Designing a minibinder against Sulfitobacter plastocyanin

This site on plastocyanin from Sulfitobacter poses a mixed chemical problem. Greasy side chains lie beside acidic loops and exposed backbone groups, so a binder must cover the nonpolar patches while giving polar atoms partners to replace the water it displaces. All structures and binding outcomes here are computed, not measured.

Target sequence: MLSKFFLRAATTAAALTCIAGSASAETYRIIMLDYTFFPEISFVQPGDVVIFDNASGQSRDIKADDESWEVRDIGAGTEKSLTIVEGMPNKFISVVPSAGDPAADENGNIQVVGTLNFSVQN

Starting binder sequence: SELQERIFRLVKIAIRALRKVMARKGGDSPLKAELIAVSILRRIIEKFFESGLDDDDFDDFAIAVLEELREETDDDFVKDLIDEIKELLQQ

Here is the predicted structure of the unmutated complex.
């Protein structure tokens, strides 16, 4: 069960990267849903540009797991970009107020996690 | 690329469909509902990648996968979501 789920997530991310990618600097799109990033794993290299396309119903902030970077005030139905640089951490998050959802933490929030994967995909 | 544009359009259609179905039926977990929509999208994309079909075939293929998934489930919410995605995709 877990290995099947893990394999499917990796396959989806790899397919989207192959569609967009070559060895040169590229632009990738990540769609921000209310509670997920699509794709949840993006295969990138320094010099690439990631577009965060906010398809959620609310303004969102995104930050690196270690807080080394952030993209703030991405309005609903809008987009902002991030240039990928050497040394960025693998994980980024958006904290979403979700009081009443069983998955919410003690503060009533869901942490939406995405991954930047710097492994070479050929 | 053309395929990437078709995929992201399908993602946005699926989320519009999700919002319509949630407005009619409600539910106890908006996160759970969104994960269902994402799993449908992943299935379509994975099967398309495995199919070897041309990018121009994506939308028709997506409809065929949605019809298959509809037959595999007994969940009325999932059926309604699939029906709404199909309707919006064919506009």
């Amino acid at each position: 069960m877990l290995s099947k789920f893990f394999l499917r997530a990796a396959t989806t991310a790899a397919a989207l990267t192959c569609i967009a990618g070559s060895a040169s600097a590229e632009t990738y799109r990540i769609i921000m849903l209310d509670y997920t990033f699509f794709p949840e794993i993006s295969f990138v290299q320094p010099g690439d540009v990631v577009i965060f396309d906010n398809a959620s119903g609310q303004s969102r902030d995104i930050k690196a797991d270690d807080e080394s970077w952030e993209v703030r005030d991405i309005g609903a139905g809008t987009e902002k970009s991030l240039t990928i640089v050497e040394g960025m951490p693998n994980k980024f998050i958006s904290v979403v107020p979700s009081a009443g959802d069983p998955a919410a933490d003690e503060n009533g929030n869901i942490q939406v996690v995405g991954t930047l994967n710097f492994s070479v995909q050929n | 690329s053309e395929l990437q544009e078709r995929i992201f359009r399908l993602v946005k259609i699926a989320i519009r469909a999700l919002r319509k179905v949630m407005a009619r039926k409600g539910g106890d977990s908006p996160l759970k509902a969104e994960l269902i929509a994402v799993s449908i999208l992943r299935r379509i994309i994975e099967k398309f990648f495995e199919s070897g079909l041309d990018d121009d075939d994506f939308d028709d293929f997506a409809i065929a996968v949605l019809e298959e998934l509809r037959e595999e489930t007994d969940d009325d919410f999932v059926k309604d979501l699939i029906d709404e995605i199909k309707e919006l995709l064919q506009q």

Each round mutates the running best, initially this starting binder, and is compared with it. Mutations always refer to the binder.

Q: What does Glu34Asp, in helix 2, do in round 1?

A: It is predicted to weaken binding greatly. The binder's Glu34 lies against the target's Leu33, Asp34 and Tyr35, hydrogen bonding to the loop backbone from Asp34 to Thr36 and to the Thr36 side chain. Aspartate keeps the charge but loses its bonds to Thr36 and some packing. Being one carbon shorter, it probably fits this loop less well. The starting binder stays.

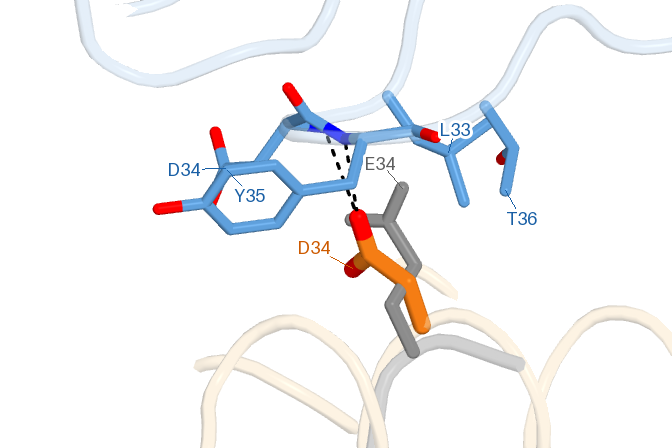
Glu34Asp beside target Leu33, Asp34, Tyr35 and Thr36, with the old side chain gray, the new one orange and target residues blue. Only one of the repeated predictions is pictured each time, with dashes for its possible hydrogen bonds; the text goes by what most predictions agree on, which may be fewer bonds.

Q: How does Ile15His, in helix 1, fare in round 2?

A: Predicted binding is improved. Isoleucine touches only the target's Leu33. Histidine keeps that contact, extends to target Asp34 and Ala55, and hydrogen bonds to the Ala55 backbone, a bond the binder's Arg19 gives up. A ring that both packs and hydrogen bonds seems to suit this border between greasy and polar surface. This design becomes the running best.

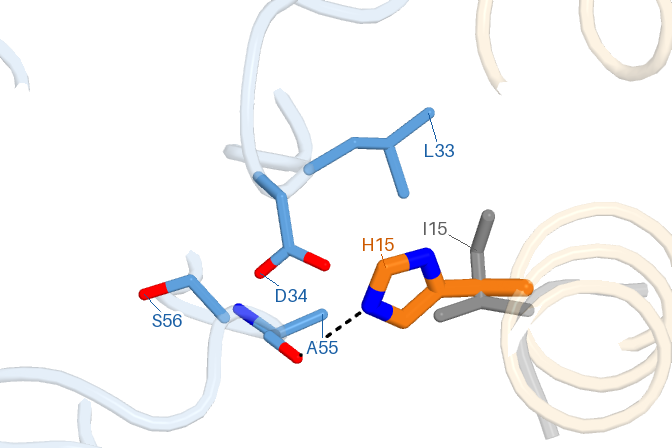
Ile15His with target Leu33, Asp34, Ala55 and Ser56.

Q: Round 3 tries Leu3Met. What follows?

A: The mutation is predicted to be neutral. Both side chains rest on the target's Ile19 from the start of helix 1, so either nonpolar shape appears adequate. Leucine is retained.

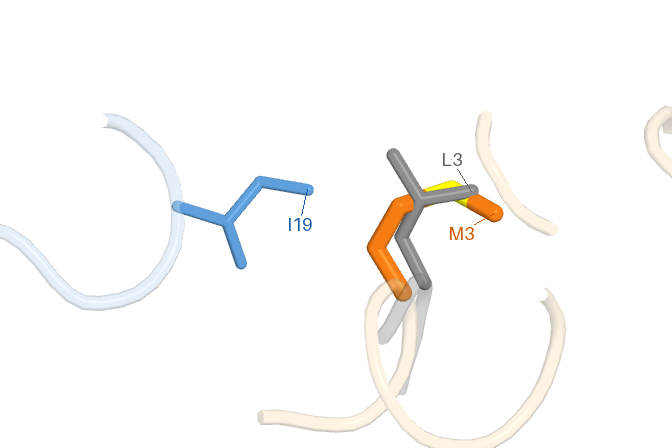
Leu3Met next to target Ile19.

Q: What comes of Phe8Leu, Ser29Asp and Leu31Glu in round 4?

A: This design is predicted to bind far worse and is dropped. Leu8 preserves the phenylalanine's contacts with target Arg29 and Ile31. In the binder's loop, however, Asp29 loses the serine's hydrogen bond to target Asp101. Nearby, Glu31 touches target Tyr35 but gives up the leucine's packing on Ile110 and its backbone bond to Asp101, while bringing negative charge near that aspartate. Repulsion is a plausible cause, though no mutation is tested alone.

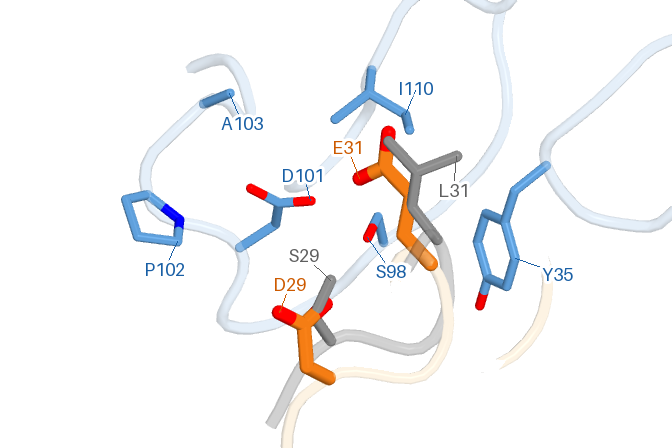
Leu31Glu and Ser29Asp near target Tyr35, Asp101 and Ile110.

Q: Round 5 combines Glu34Leu, Leu35Ile and Arg43Thr in helix 2. What happens?

A: Predicted binding is sharply reduced, and the set is discarded. The complex is too uncertain for new contacts to be read. Beforehand, the binder's Leu35 only grazes target Thr36, and its Arg43 sits near the like-charged target Arg8. Leucine cannot make Glu34's side-chain hydrogen bonds, which makes that mutation the likeliest suspect.

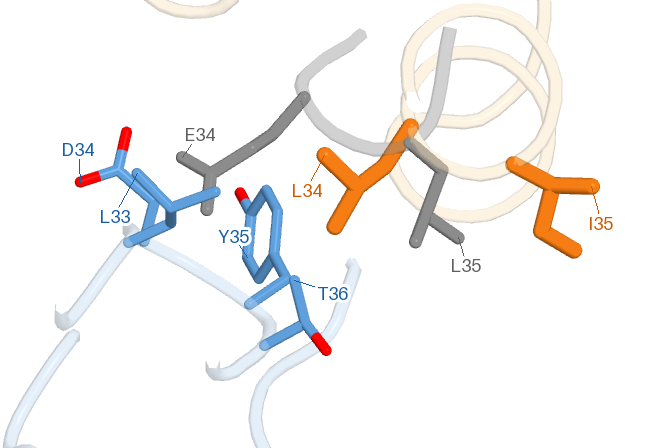
Glu34Leu and Leu35Ile with target Leu33, Asp34, Tyr35 and Thr36.

Q: And Leu31Tyr, Leu41Val and Ala64Glu in round 6?

A: Together they are predicted to strengthen binding, and all pass into the running best. Tyr31 keeps the leucine's contact with target Ile110 and backbone bond to Asp101, and adds packing on Tyr35 and Ala103. Val41 touches target Phe38 as leucine did, while position 64, in helix 3, has no lasting target contact either way. The binder's His15 gains a hydrogen bond to target Asp34 as its Arg19 loses a salt bridge there. The broad aromatic ring may explain the gain, but its share is not isolated.

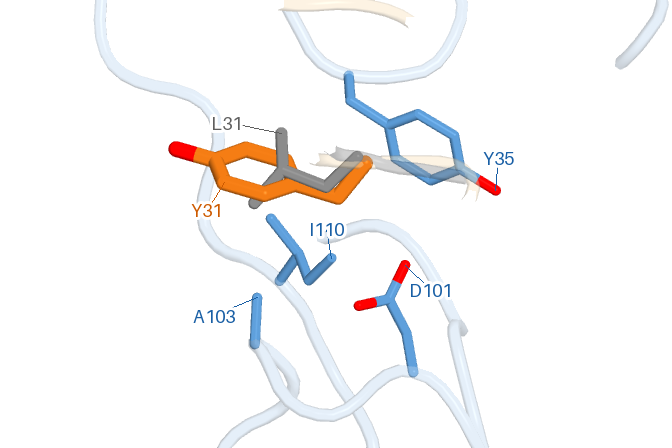
Leu31Tyr among target Tyr35, Asp101, Ala103 and Ile110.

Q: What do Ile7Ala, Leu35Ile and Ile40Met bring in round 7?

A: Predicted binding is unchanged, so none is kept. Alanine gives up most of Ile7's contact with target Leu16, while Ile35 and Met40 newly reach target Phe6 and Phe5, respectively. Losses and gains may cancel, or all may be minor.

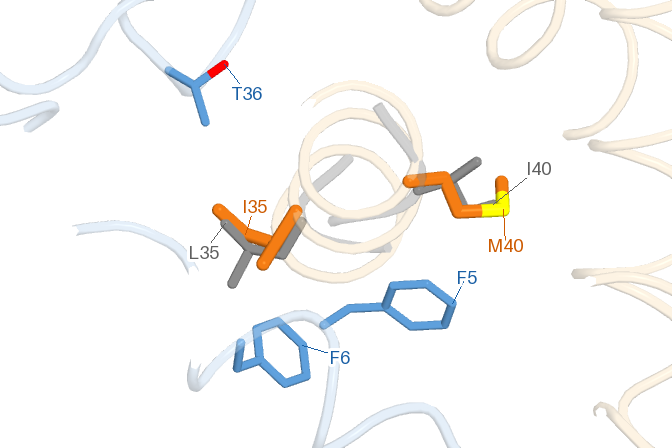
Leu35Ile and Ile40Met with target Phe5, Phe6 and Thr36.

Q: How do Leu3Ala, Glu34Leu and Arg42Val fare in round 8?

A: The combination is predicted to be strongly deleterious and is set aside. Leu34 packs along the target loop from Leu33 to Thr36 but makes none of the glutamate's hydrogen bonds. Ala3 no longer reaches target Ile19, and Val42 trades a salt bridge with target Glu40 for packing on Arg8 and Thr12. The blame may be shared, but covering the loop without bonding to it seems a poor exchange.

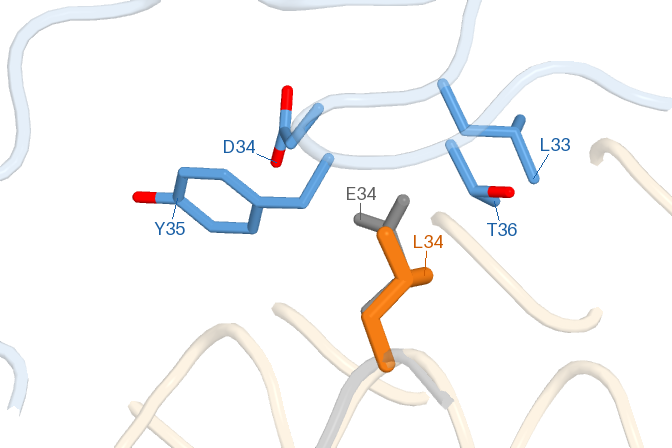
Glu34Leu against target Leu33, Asp34, Tyr35 and Thr36.

Q: Round 9 makes Ile7Ala, Lys32Leu and Ile45Met. What results?

A: The predicted effect is neutral, and the running best stands. Ala7 lets go of target Leu16, Met45 loses the isoleucine's contact with target Phe38, and position 32 stays out of contact. The binder's Phe8 now reaches Phe38, perhaps compensating.

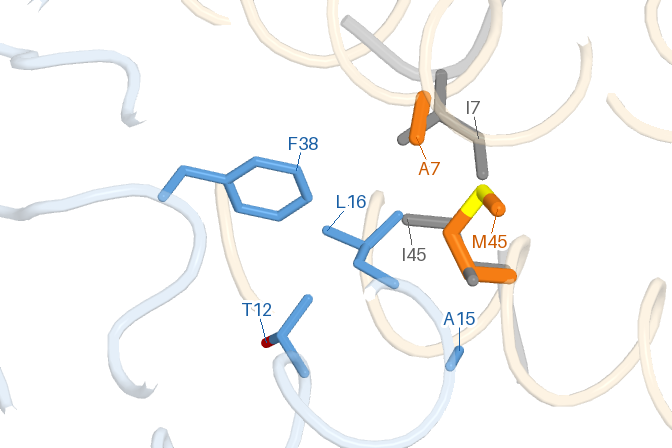
Ile7Ala and Ile45Met with target Thr12, Ala15, Leu16 and Phe38.

Q: What about Gln4Pro, Glu5Arg and Phe49Gly in round 10?

A: The design is predicted to bind about as well, and is not adopted. Pro4 loses the glutamine's contact with target Ile19, Gly49 loses the ring that lay on target Ala15, and neither residue at position 5 engages the target. Proline and glycine often destabilize helices, but these contacts with the target's helix appear dispensable.

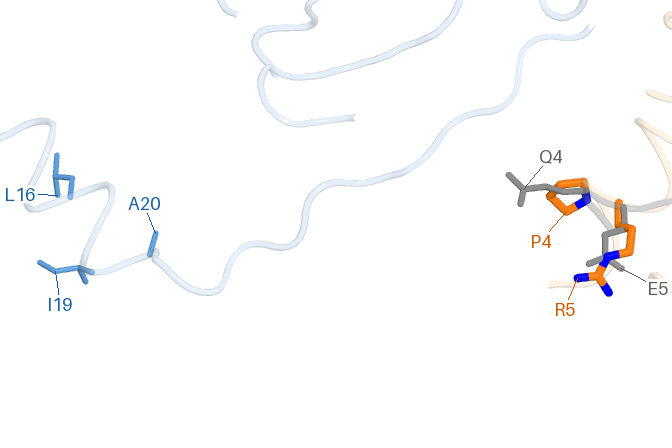
Gln4Pro and Glu5Arg near target Leu16, Ile19 and Ala20.

Q: In round 11, what is the effect of Arg43Met, Leu69Ile and Val78Leu?

A: Predicted binding stays level, and nothing carries forward. Met43 finds target Phe5, where arginine had no lasting partner. Positions 69 and 78, in helices 3 and 4, remain off the interface. As in round 7, reaching Phe5 brings no evident reward.

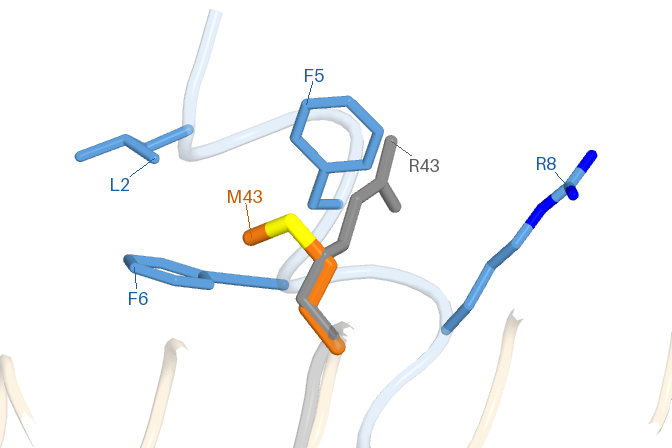
Arg43Met with target Leu2, Phe5, Phe6 and Arg8.

Q: What does Val11Ile do in round 12?

A: It is predicted to be neutral, so valine stays. From helix 1, valine touches target Ile31, Leu33 and Phe38, and isoleucine keeps the latter two. This greasy patch seems to accept either branched side chain.

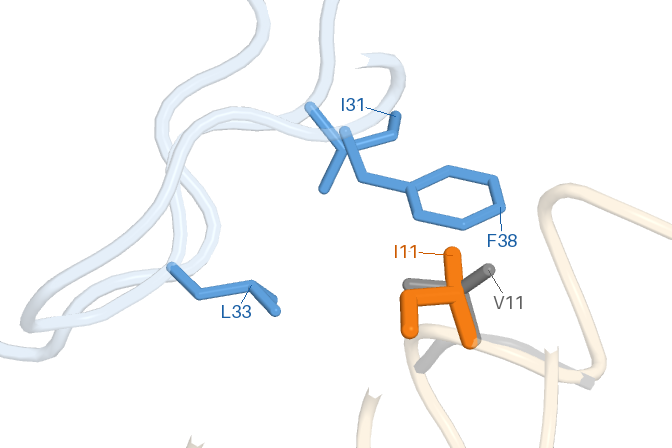
Val11Ile facing target Ile31, Leu33 and Phe38.

Q: And Glu46Asp in round 13?

A: Predicted binding is unchanged, and the mutation is left behind. The glutamate in helix 2 only brushes target Arg8 and Thr11, and aspartate has no persistent contact, so there is probably little to lose.

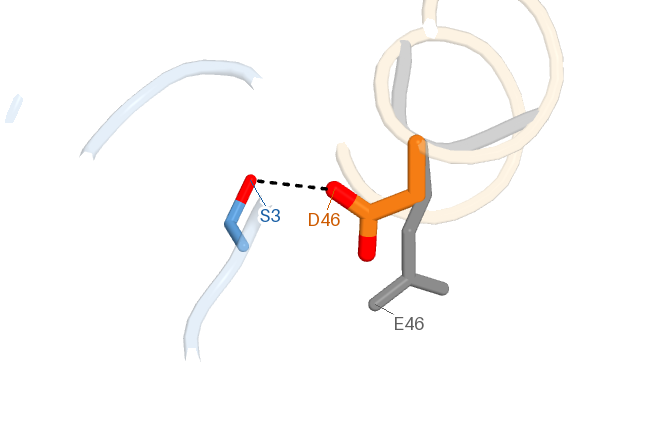
Glu46Asp with target Ser3, the old binder overlaid on the new pose.

Q: Where do Lys12Leu, Ser39Gly and Glu46Arg lead in round 14?

A: They are predicted neither to strengthen nor to weaken binding, and are not kept. Leu12 retains the lysine's packing on target Ile31 but forfeits its salt bridge to Asp53. Neither Gly39 nor Arg46 holds on to the target. The bridge appears optional, perhaps because water competes for such charges.

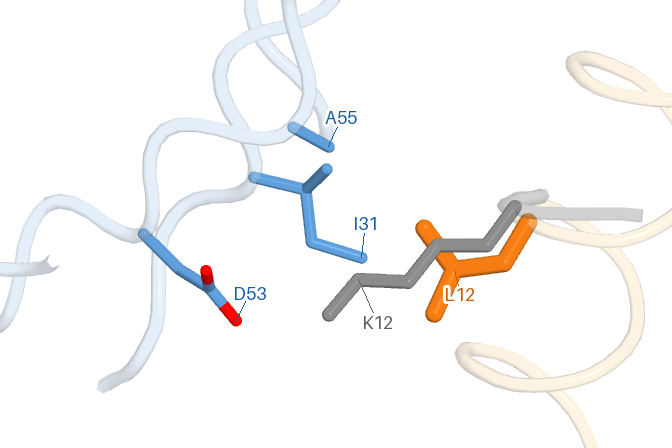
Lys12Leu beside target Ile31, Asp53 and Ala55.

Q: Round 15 brings Asp28Glu, Glu34Asp and Val38Pro. What is the result?

A: This variant is predicted to bind worse and is dropped. Glu28 loses a faint contact with the target loop around Asp101. The binder's Asp34 keeps the glutamate's hydrogen bonds this time, including those to target Thr36, but no longer touches Leu33. Pro38 keeps the valine's contact with target Phe38 and swaps Thr36 for Leu33. A poorer fit of the short acid, or proline straining helix 2, could be responsible.

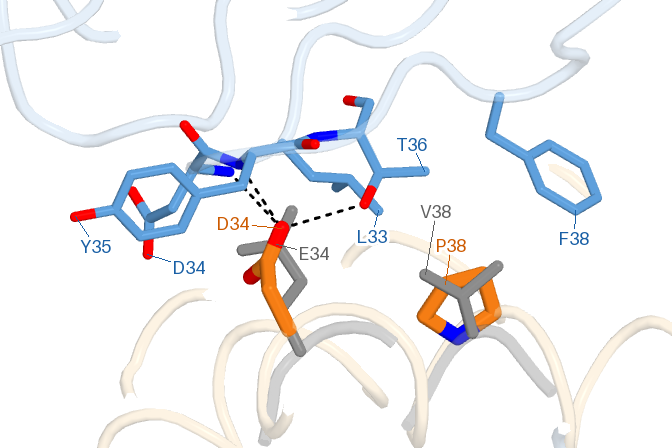
Glu34Asp and Val38Pro with target Leu33, Asp34, Tyr35, Thr36 and Phe38.

Q: What does Ser39Phe do in round 16?

A: Predicted binding is unaffected, and serine remains. Neither residue at this helix 2 position settles against the target, so the added ring presumably has nothing to cover.

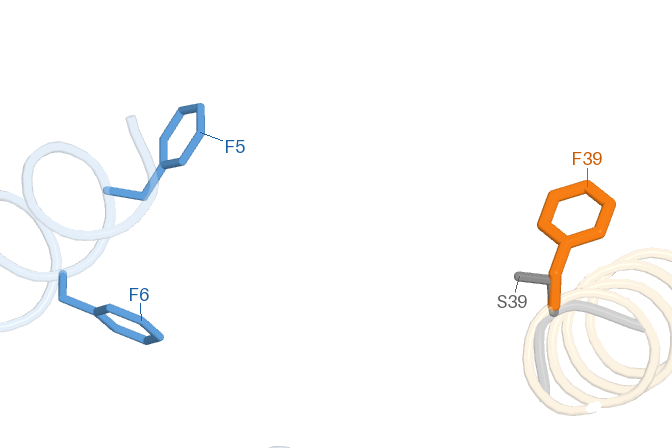
Ser39Phe with target Phe5 and Phe6.

The overall best is the design from round 6, carrying Ile15His, Leu31Tyr, Leu41Val and Ala64Glu. It is predicted to bind far better than the starting binder, with a confidently modelled interface.

Final binder sequence: SELQERIFRLVKIAHRALRKVMARKGGDSPYKAELIAVSIVRRIIEKFFESGLDDDDFDDFAIEVLEELREETDDDFVKDLIDEIKELLQQ

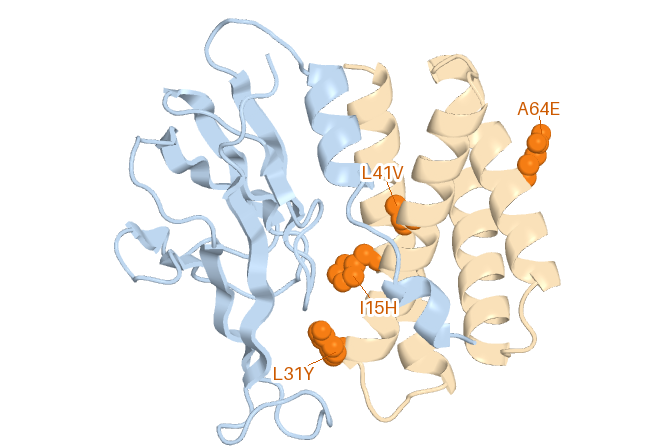
The final complex, with the target pale blue, the binder pale orange and side chains that differ from the start as orange spheres.

So what does this target want? The predictions favor a binder centered on the target's stretch from Leu33 to Thr36. Glutamate at binder position 34 hydrogen bonds to that loop despite the nearby target Asp34, and every design replacing it is predicted to bind worse. Histidine at 15 supplies both packing and hydrogen bonding beside target Asp34 and Ala55. On evidence from combined mutations, the predictions also favor tyrosine at 31 against target Tyr35, Ala103 and Ile110, with serine at 29 bonding to Asp101.

Nonpolar side chains at binder positions 8, 11, 38, 41 and 45 cover the target's Ile31, Leu33 and Phe38, with some freedom of shape, while extra contacts with target Phe5 and Phe6 show no predicted benefit. The changes to avoid, by these predictions, are shortening the binder's Glu34 or making it nonpolar, and probably placing acids at positions 29 and 31, close to the target's Asp101.